# Designing a minibinder for Ribonuclease 3

The target is Ribonuclease 3 from Bacteroidota: MKKKFGVHPVNQKLYLEAITHSSYKNIENSQYDNERLEFLGDAFISLAVANYLFKVYPDKNEGYLTQLRAKIVSRESLNKIGEDIGLQNFILYQKSSNNYKSLVGNTFEALYGAILMDIGMEKAQKSIEEFILKSQINIDQIKEENRDYKSELLMLFQKKRTAIVFKTIKIDHVHQEVKFSSEVFSNGKSIGKGIGSSKKAAEQDACRVVLSAT

The starting minibinder is: METIEEIRAKIAELLEEVNSPVLKAKFAIYLIFVDPDGDDAEEAKESLRELLREVEEERRKERQ

The two are predicted to dock like this:
């Protein structure tokens, strides 16, 4: 990976602190574990993402921006980003204890706390934008997953003054995986069909299919 | 002094002789973070020289 955070560490002690979990009792500077940097980094990442989304999507309402930000900075997202860059291999922690579910994501947040302290807000914001938002996540895919196809289709057909009806049924599967099929009707005519692991997911998929055809 | 690539190669060589998780972690952080073609190349080189000194000192201590 040629381009990473786009950051040159100036104060190396901040970054050593950021990768030091509180369980690592063999380090002389235990007073500098990553918990305070994690606190700072959590707030900063959320702000930096919100700042970017506010500027890039000026026509999207608050609800949309809030949900998009939440997906981008979720525990799962930050853990994945950290794992993809191999952060788990560098964290200083006590391996004899229980597996730490949030270890990688928390350390990733602490790294951005260190970046903020080391190089300042402007350069740290740019790093968030270039590394996270443009490189590590597929924001277009997240936007698509954030779409509410059912609400979109209902709004479209409300404009047409035409009702739509869903027929959603459970379907059998060879290996006991539960699946649902949902079919959308307008004036008694089938206009699309979808499949999902839940009734809601099948209906969303059916609506997605109808919207793609129109 | 030496190029960034020469300093990195020396650190990697010496770290194979040193038993220090902290120094290995410091080097790995540098490799993850730093773009060698970036605007801060002189700061990068100074940070690497500092790390090289730490690794050399640790190697010296372990050989005693």
């Amino acid at each position: 990976m040629k381009k990473k955070f786009g950051v040159h560490p100036v104060n190396q002690k901040l970054y050593l602190e950021a990768i030091t979990h509180s369980s690592y009792k063999n380090i002389e500077n235990s007073q500098y574990d990553n918990e305070r940097l994690e606190f700072l980094g959590d707030a900063f990442i959320s702000l930096a993402v919100a700042n970017y989304l506010f500027k890039v999507y000026p026509d999207k309402n608050e609800g949309y921006l809030t949900q998009l930000r939440a997906k981008i900075v979720s525990r799962e997202s930050l853990n994945k980003i950290g794992e993809d860059i191999g952060l788990q291999n560098f964290i200083l922690y006590q391996k004899s204890s229980n597996n730490y579910k949030s270890l990688v994501g928390n350390t990733f947040e602490a790294l951005y706390g260190a970046i903020l302290m080391d190089i300042g807000m402007e350069k740290a914001q740019k790093s968030i934008e270039e590394f996270i938002l443009k490189s590590q996540i597929n924001i277009d895919q997240i936007k698509e997953e954030n779409r509410d196809y059912k609400s979109e289709l209902l709004m479209l057909f409300q404009k047409k003054r035409t009702a739509i009806v869903f027929k959603t049924i459970k379907i059998d599967h060879v290996h006991q995986e539960v699946k649902f099929s949902s079919e959308v009707f307008s004036n008694g005519k089938s206009i699309g069909k979808g499949i999902g692991s839940s009734k809601k997911a099948a209906e969303q998929d059916a609506c997605r299919v109808v919207l793609s055809a129109t | 002094m030496e190029t960034i690539e020469e300093i990195r190669a020396k650190i990697a060589e010496l770290l194979e002789e040193v038993n220090s998780p902290v120094l290995k972690a410091k080097f790995a952080i540098y490799l993850i973070f730093v773009d060698p073609d970036g605007d801060d190349a002189e700061e990068a080189k100074e940070s690497l020289r500092e790390l090289l000194r730490e690794v050399e000192e640790e190697r010296r201590k372990e050989r005693q």

All structures and binding changes described here are computational predictions, not experimental observations.

1. The starting design is our first parent sequence, the best so far against which a candidate is compared. Its loop residue Asp37 has no lasting contact with the target. What does Asp37 to Glu do? Prediction: The replacement is harmless. The longer acid finds no regular partner either, and the parent stays.

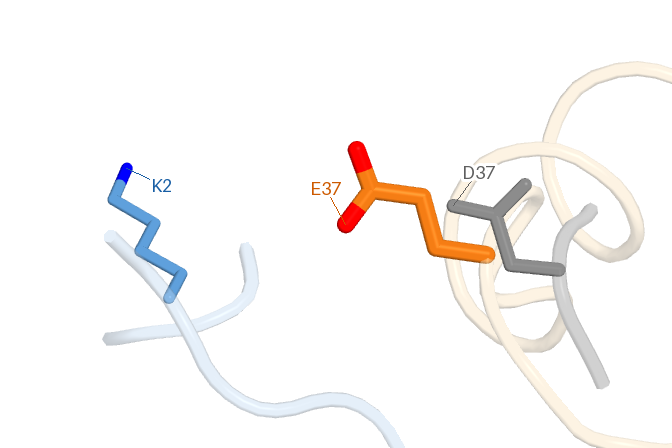
Asp37 to Glu beside target Lys2, with the old side chain gray, the new one orange and target residues blue. Dashes in these pictures mark polar contacts in a single prediction; the text goes by what most predictions agree on, which may be fewer bonds.

2. Ala44, in the binder's third helix, grazes target His8. How does Ala44 to Glu fare? Prediction: It is harmless, and is not kept. Glu44 has no stable partner, and the binder shifts, gaining contact with target Phe90 while losing some with Ile19 and His8. These changes may offset each other.

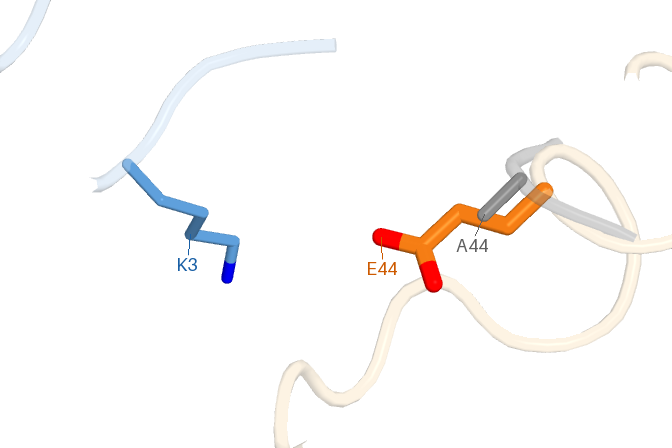
Ala44 to Glu with target Lys3, the old binder superimposed on the new pose.

3. In the binder's second helix, Ala28 rests against target Phe90. What follows from Ala28 to Gly? Prediction: This replacement is helpful and enters the parent sequence. Gly28 only brushes Phe90, so the contacts do not explain the gain. Perhaps losing the methyl group lets the helix settle closer.

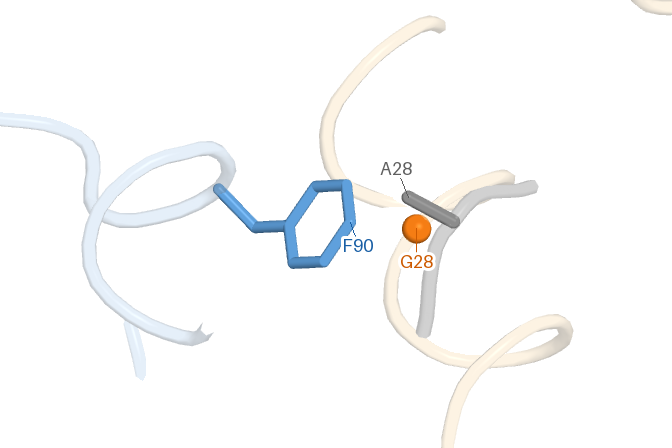
Ala28 to Gly with target Phe90.

4. One turn earlier, binder Ala25 lies against target Leu92. What about Ala25 to Ser? Prediction: The change is harmless and is not retained. Serine still meets Leu92 and hydrogen-bonds to the backbone of target Phe90, while binder Tyr30 reaches target Pro9. The bond may merely repay the cost of taking a hydroxyl out of water.

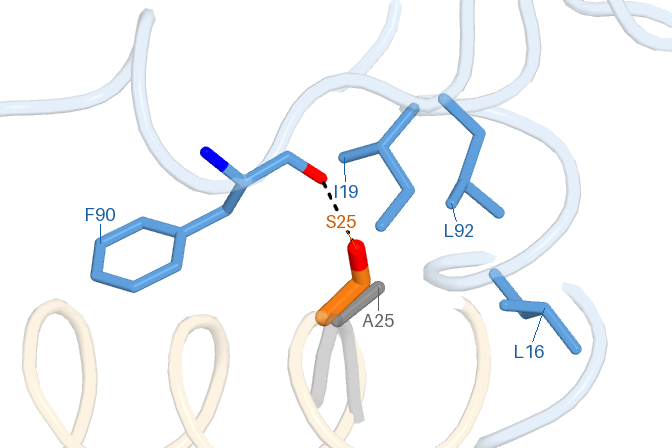
Ala25 to Ser with target Leu16, Ile19, Phe90 and Leu92.

5. Phe33, also in the second helix, occupies a hydrophobic pocket formed by target Phe5, Val7, Pro9, Tyr15, Leu111 and Ile115. What happens with Phe33 to Met? Prediction: Methionine is helpful, and this candidate becomes the parent. Met33 touches the same residues, and its backbone hydrogen-bonds to the backbone of target Gly6 and Val7. Binder Ile32 gains a similar bond to target Phe5, and binder Val34 meets target His8. A flexible side chain probably lets the two backbones pair up.

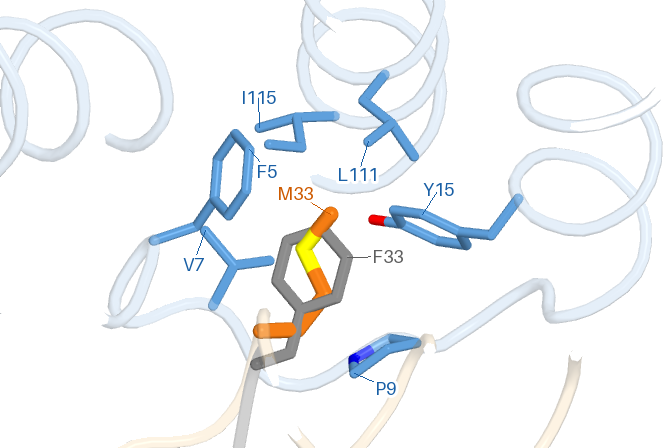
Phe33 to Met with target Phe5, Val7, Pro9, Tyr15, Leu111 and Ile115.

6. With binder Met33 filling that pocket, how does Met33 to Leu compare? Prediction: Leucine is harmful, so methionine stays. The backbone bonds survive, but the side chain no longer nestles against target Val7, Leu111 or Ile115, and binder Ile29 loses target Leu16. The branched shape may fit the pocket's entrance awkwardly.

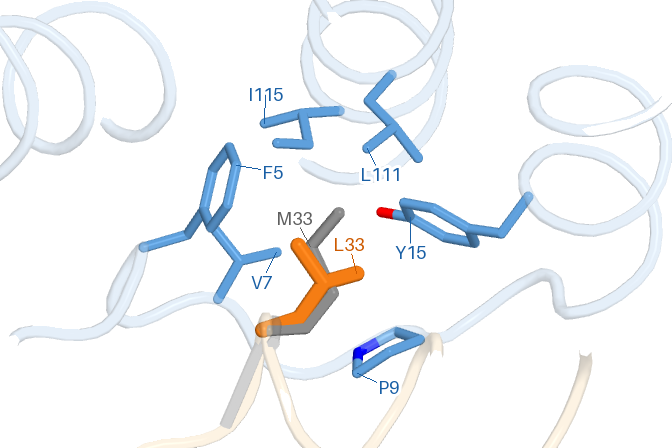
Met33 to Leu with target Phe5, Val7, Pro9, Tyr15, Leu111 and Ile115.

7. Starting again from Met33 in the pocket, what does Met33 to Ala bring? Prediction: It is harmless, though not adopted. Ala33 keeps the backbone bonds but lies against only target Pro9, and binder Val34 loses target His8. Since alanine gives up more contact than leucine yet fares better, an unobstructed fit seems to matter more than filling the pocket.

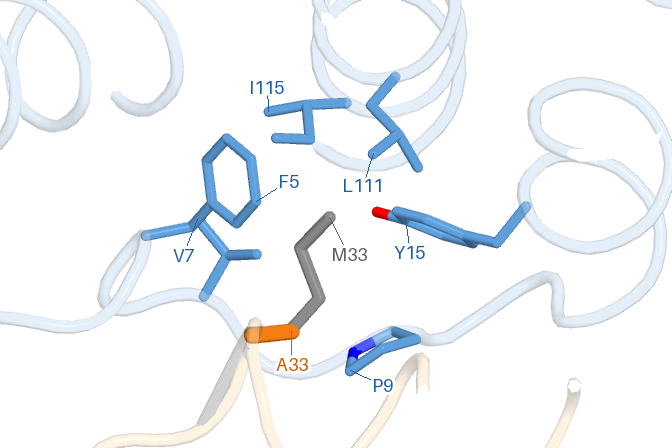
Met33 to Ala with target Phe5, Val7, Pro9, Tyr15, Leu111 and Ile115.

8. Pro36, in the binder loop after the second helix, lightly touches target Lys4. What is the effect of Pro36 to Arg? Prediction: This candidate is harmful and is dropped. Arg36 leans on target Met1, and binder Asp35 gains a salt bridge to target Lys3 and a hydrogen bond to the Lys4 backbone. However, binder Ile32 loses its bond to target Phe5, and Ile29 loses target Leu16. Proline may hold the loop in a shape that supports backbone pairing.

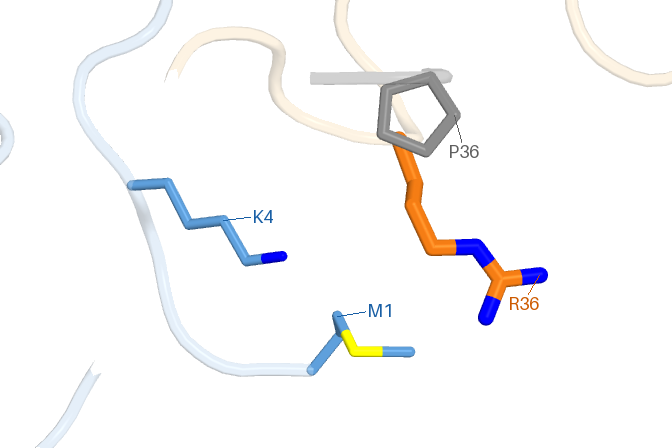
Pro36 to Arg with target Met1 and Lys4.

9. Binder Ile32 sits against target Phe5 and Phe90, and bonds to the Phe5 backbone. Where does Ile32 to Tyr lead? Prediction: Tyrosine is very harmful and is rejected. It keeps the backbone bond but rests on target Ile85 and Phe90, leaving the Phe5 side chain. Binder Val34 gains a hydrogen bond to target Lys4, while Ile29, Met33 and Val34 lose target Leu16, Leu111 and His8, respectively. The large ring probably unseats its neighbors.

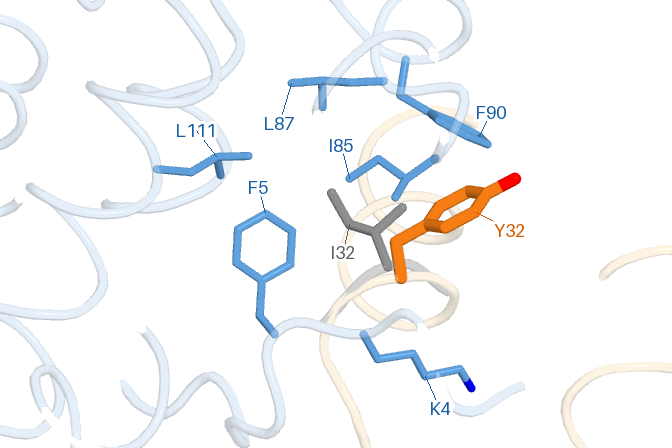
Ile32 to Tyr with target Lys4, Phe5, Ile85, Leu87, Phe90 and Leu111.

10. Arg8, in the binder's first helix, is close to target Lys4, which is also positive. What comes of Arg8 to Gln? Prediction: The replacement is helpful and joins the parent sequence. Gln8 makes no persistent contact with the target, so the benefit likely comes from removing repulsion.

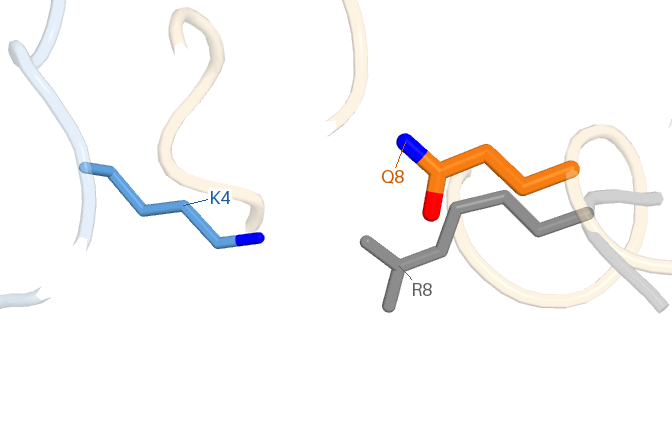
Arg8 to Gln with target Lys4.

11. Return to binder Ile32, with its backbone bond to target Phe5 and its contacts with Phe5 and Phe90. What about Ile32 to Pro? Prediction: Proline is severely harmful, and Ile32 remains. The binder cannot be placed reliably, so its new contacts are unknown. Proline lacks an amide hydrogen and restricts the backbone, which could distort this end of the helix.

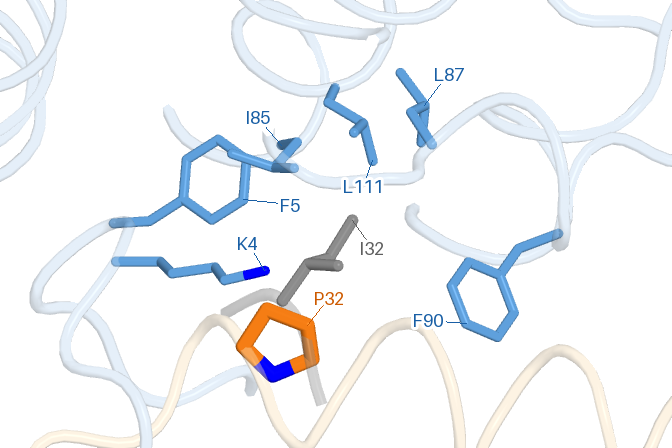
Ile32 to Pro with target Lys4, Phe5, Ile85, Leu87, Phe90 and Leu111.

12. Binder loop residue Asp40 lies alongside target His8. How does Asp40 to Glu turn out? Prediction: It is harmless, leaving the parent unchanged. Glu40 keeps the His8 contact and forms a salt bridge with target Lys123. Such bridges often add little when water competes for both charges, which may apply here.

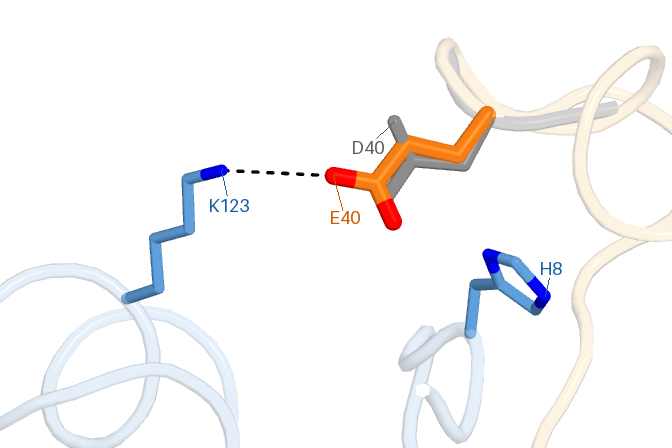
Asp40 to Glu with target His8 and Lys123.

13. Ser47, in the binder's third helix, hydrogen-bonds to target His8. What does Ser47 to Val do? Prediction: Valine is harmful and is discarded. It only skims target His8 and Gln12, and binder Tyr30 loses its contacts with target Pro9 and Gln12, including a hydrogen bond to the latter. This site seems to need a polar partner for the histidine.

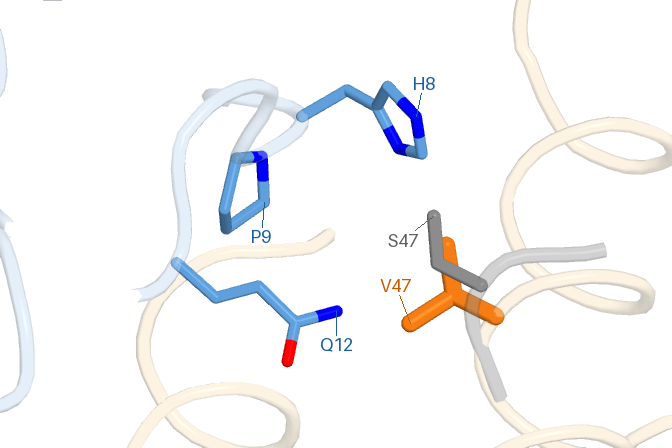
Ser47 to Val with target His8, Pro9 and Gln12.

14. Binder Met33 still fills its pocket and bonds to the backbone of target Gly6 and Val7. Now that Gln8 is in the binder, what does Met33 to Phe do? Prediction: The reversal is strongly harmful, so Met33 stays. Phenylalanine touches the same pocket residues, but the backbone bonds from both positions 32 and 33 vanish. As the earlier comparison suggested, the rigid ring probably keeps the backbones apart.

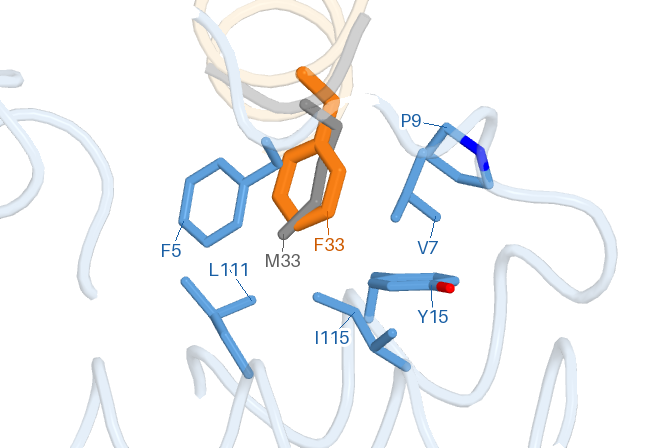
Met33 to Phe with target Phe5, Val7, Pro9, Tyr15, Leu111 and Ile115.

15. Binder Ala25 touches target Leu92, and binder Ser47 hydrogen-bonds to target His8. What happens when Ala25 to Gly and Ser47 to Asp come together? Prediction: The pair is helpful, and both are carried forward. Gly25 just grazes target Ile19 and Phe90, while Asp47 maintains the bond to His8. Glycine may allow a closer approach, and a carboxylate may suit the histidine, but neither is tried alone, so the credit cannot be divided.

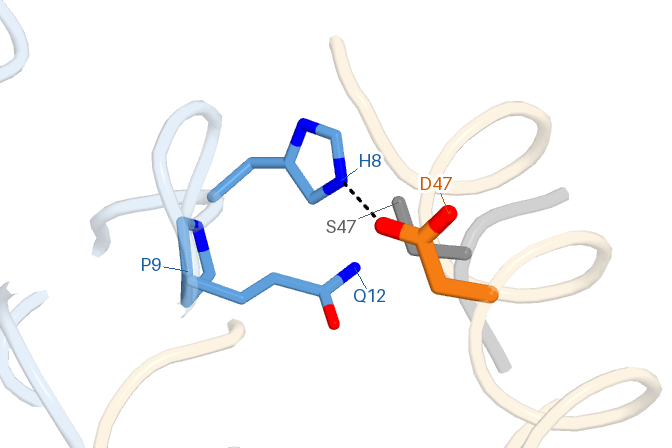
Ser47 to Asp with target His8, Pro9 and Gln12.

16. Ile29, in the binder's second helix, presses against target Tyr15 and Ile19. What results from Ile29 to Ala? Prediction: Alanine is very harmful and is not kept. It makes only glancing contact with target Ile19 and Phe90, and binder Ile32 loses target Ile85. The larger side chain likely anchors the helix on this hydrophobic surface.

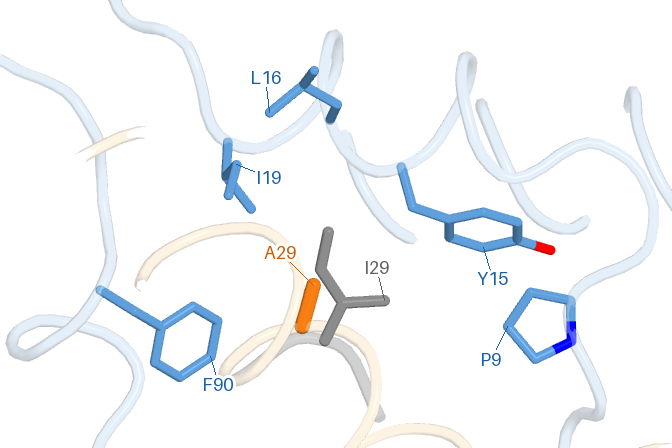
Ile29 to Ala with target Pro9, Tyr15, Leu16, Ile19 and Phe90.

The best design overall is candidate 15: METIEEIQAKIAELLEEVNSPVLKGKFGIYLIMVDPDGDDAEEAKEDLRELLREVEEERRKERQ

It carries Arg8 to Gln, Ala25 to Gly, Ala28 to Gly, Phe33 to Met and Ser47 to Asp. It is predicted to bind far better than the starting design, and its modelled interface is confident.

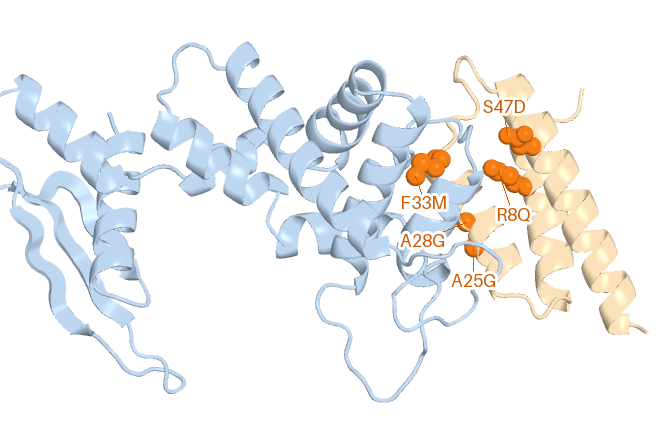
The final complex, with the target pale blue, the binder pale orange and side chains that differ from the start as orange spheres.

What does this target want from a binder? The predictions favor a second helix that lays aliphatic side chains on its hydrophobic surface: Ile29 against target Tyr15 and Ile19, and Ile32 against target Phe5, Ile85 and Phe90. Binder Val22 and Lys26 add contact with target Leu16, and Leu31 with Phe90. Binder positions 32 and 33 should pair with the target backbone from Phe5 to Val7, with flexible methionine or small alanine at 33.

Around this core, the predictions favor glycine at binder position 28, proline at 36, neutral glutamine at 8 and a hydrogen-bonding partner for target His8 at 47. Gly25 and Asp47 are supported only as a pair. They disfavor alanine at 29, tyrosine or proline at 32, leucine or phenylalanine at 33, arginine at 8 or 36, and valine at 47. An extra hydrogen bond or salt bridge at the edge does not by itself ensure better predicted binding.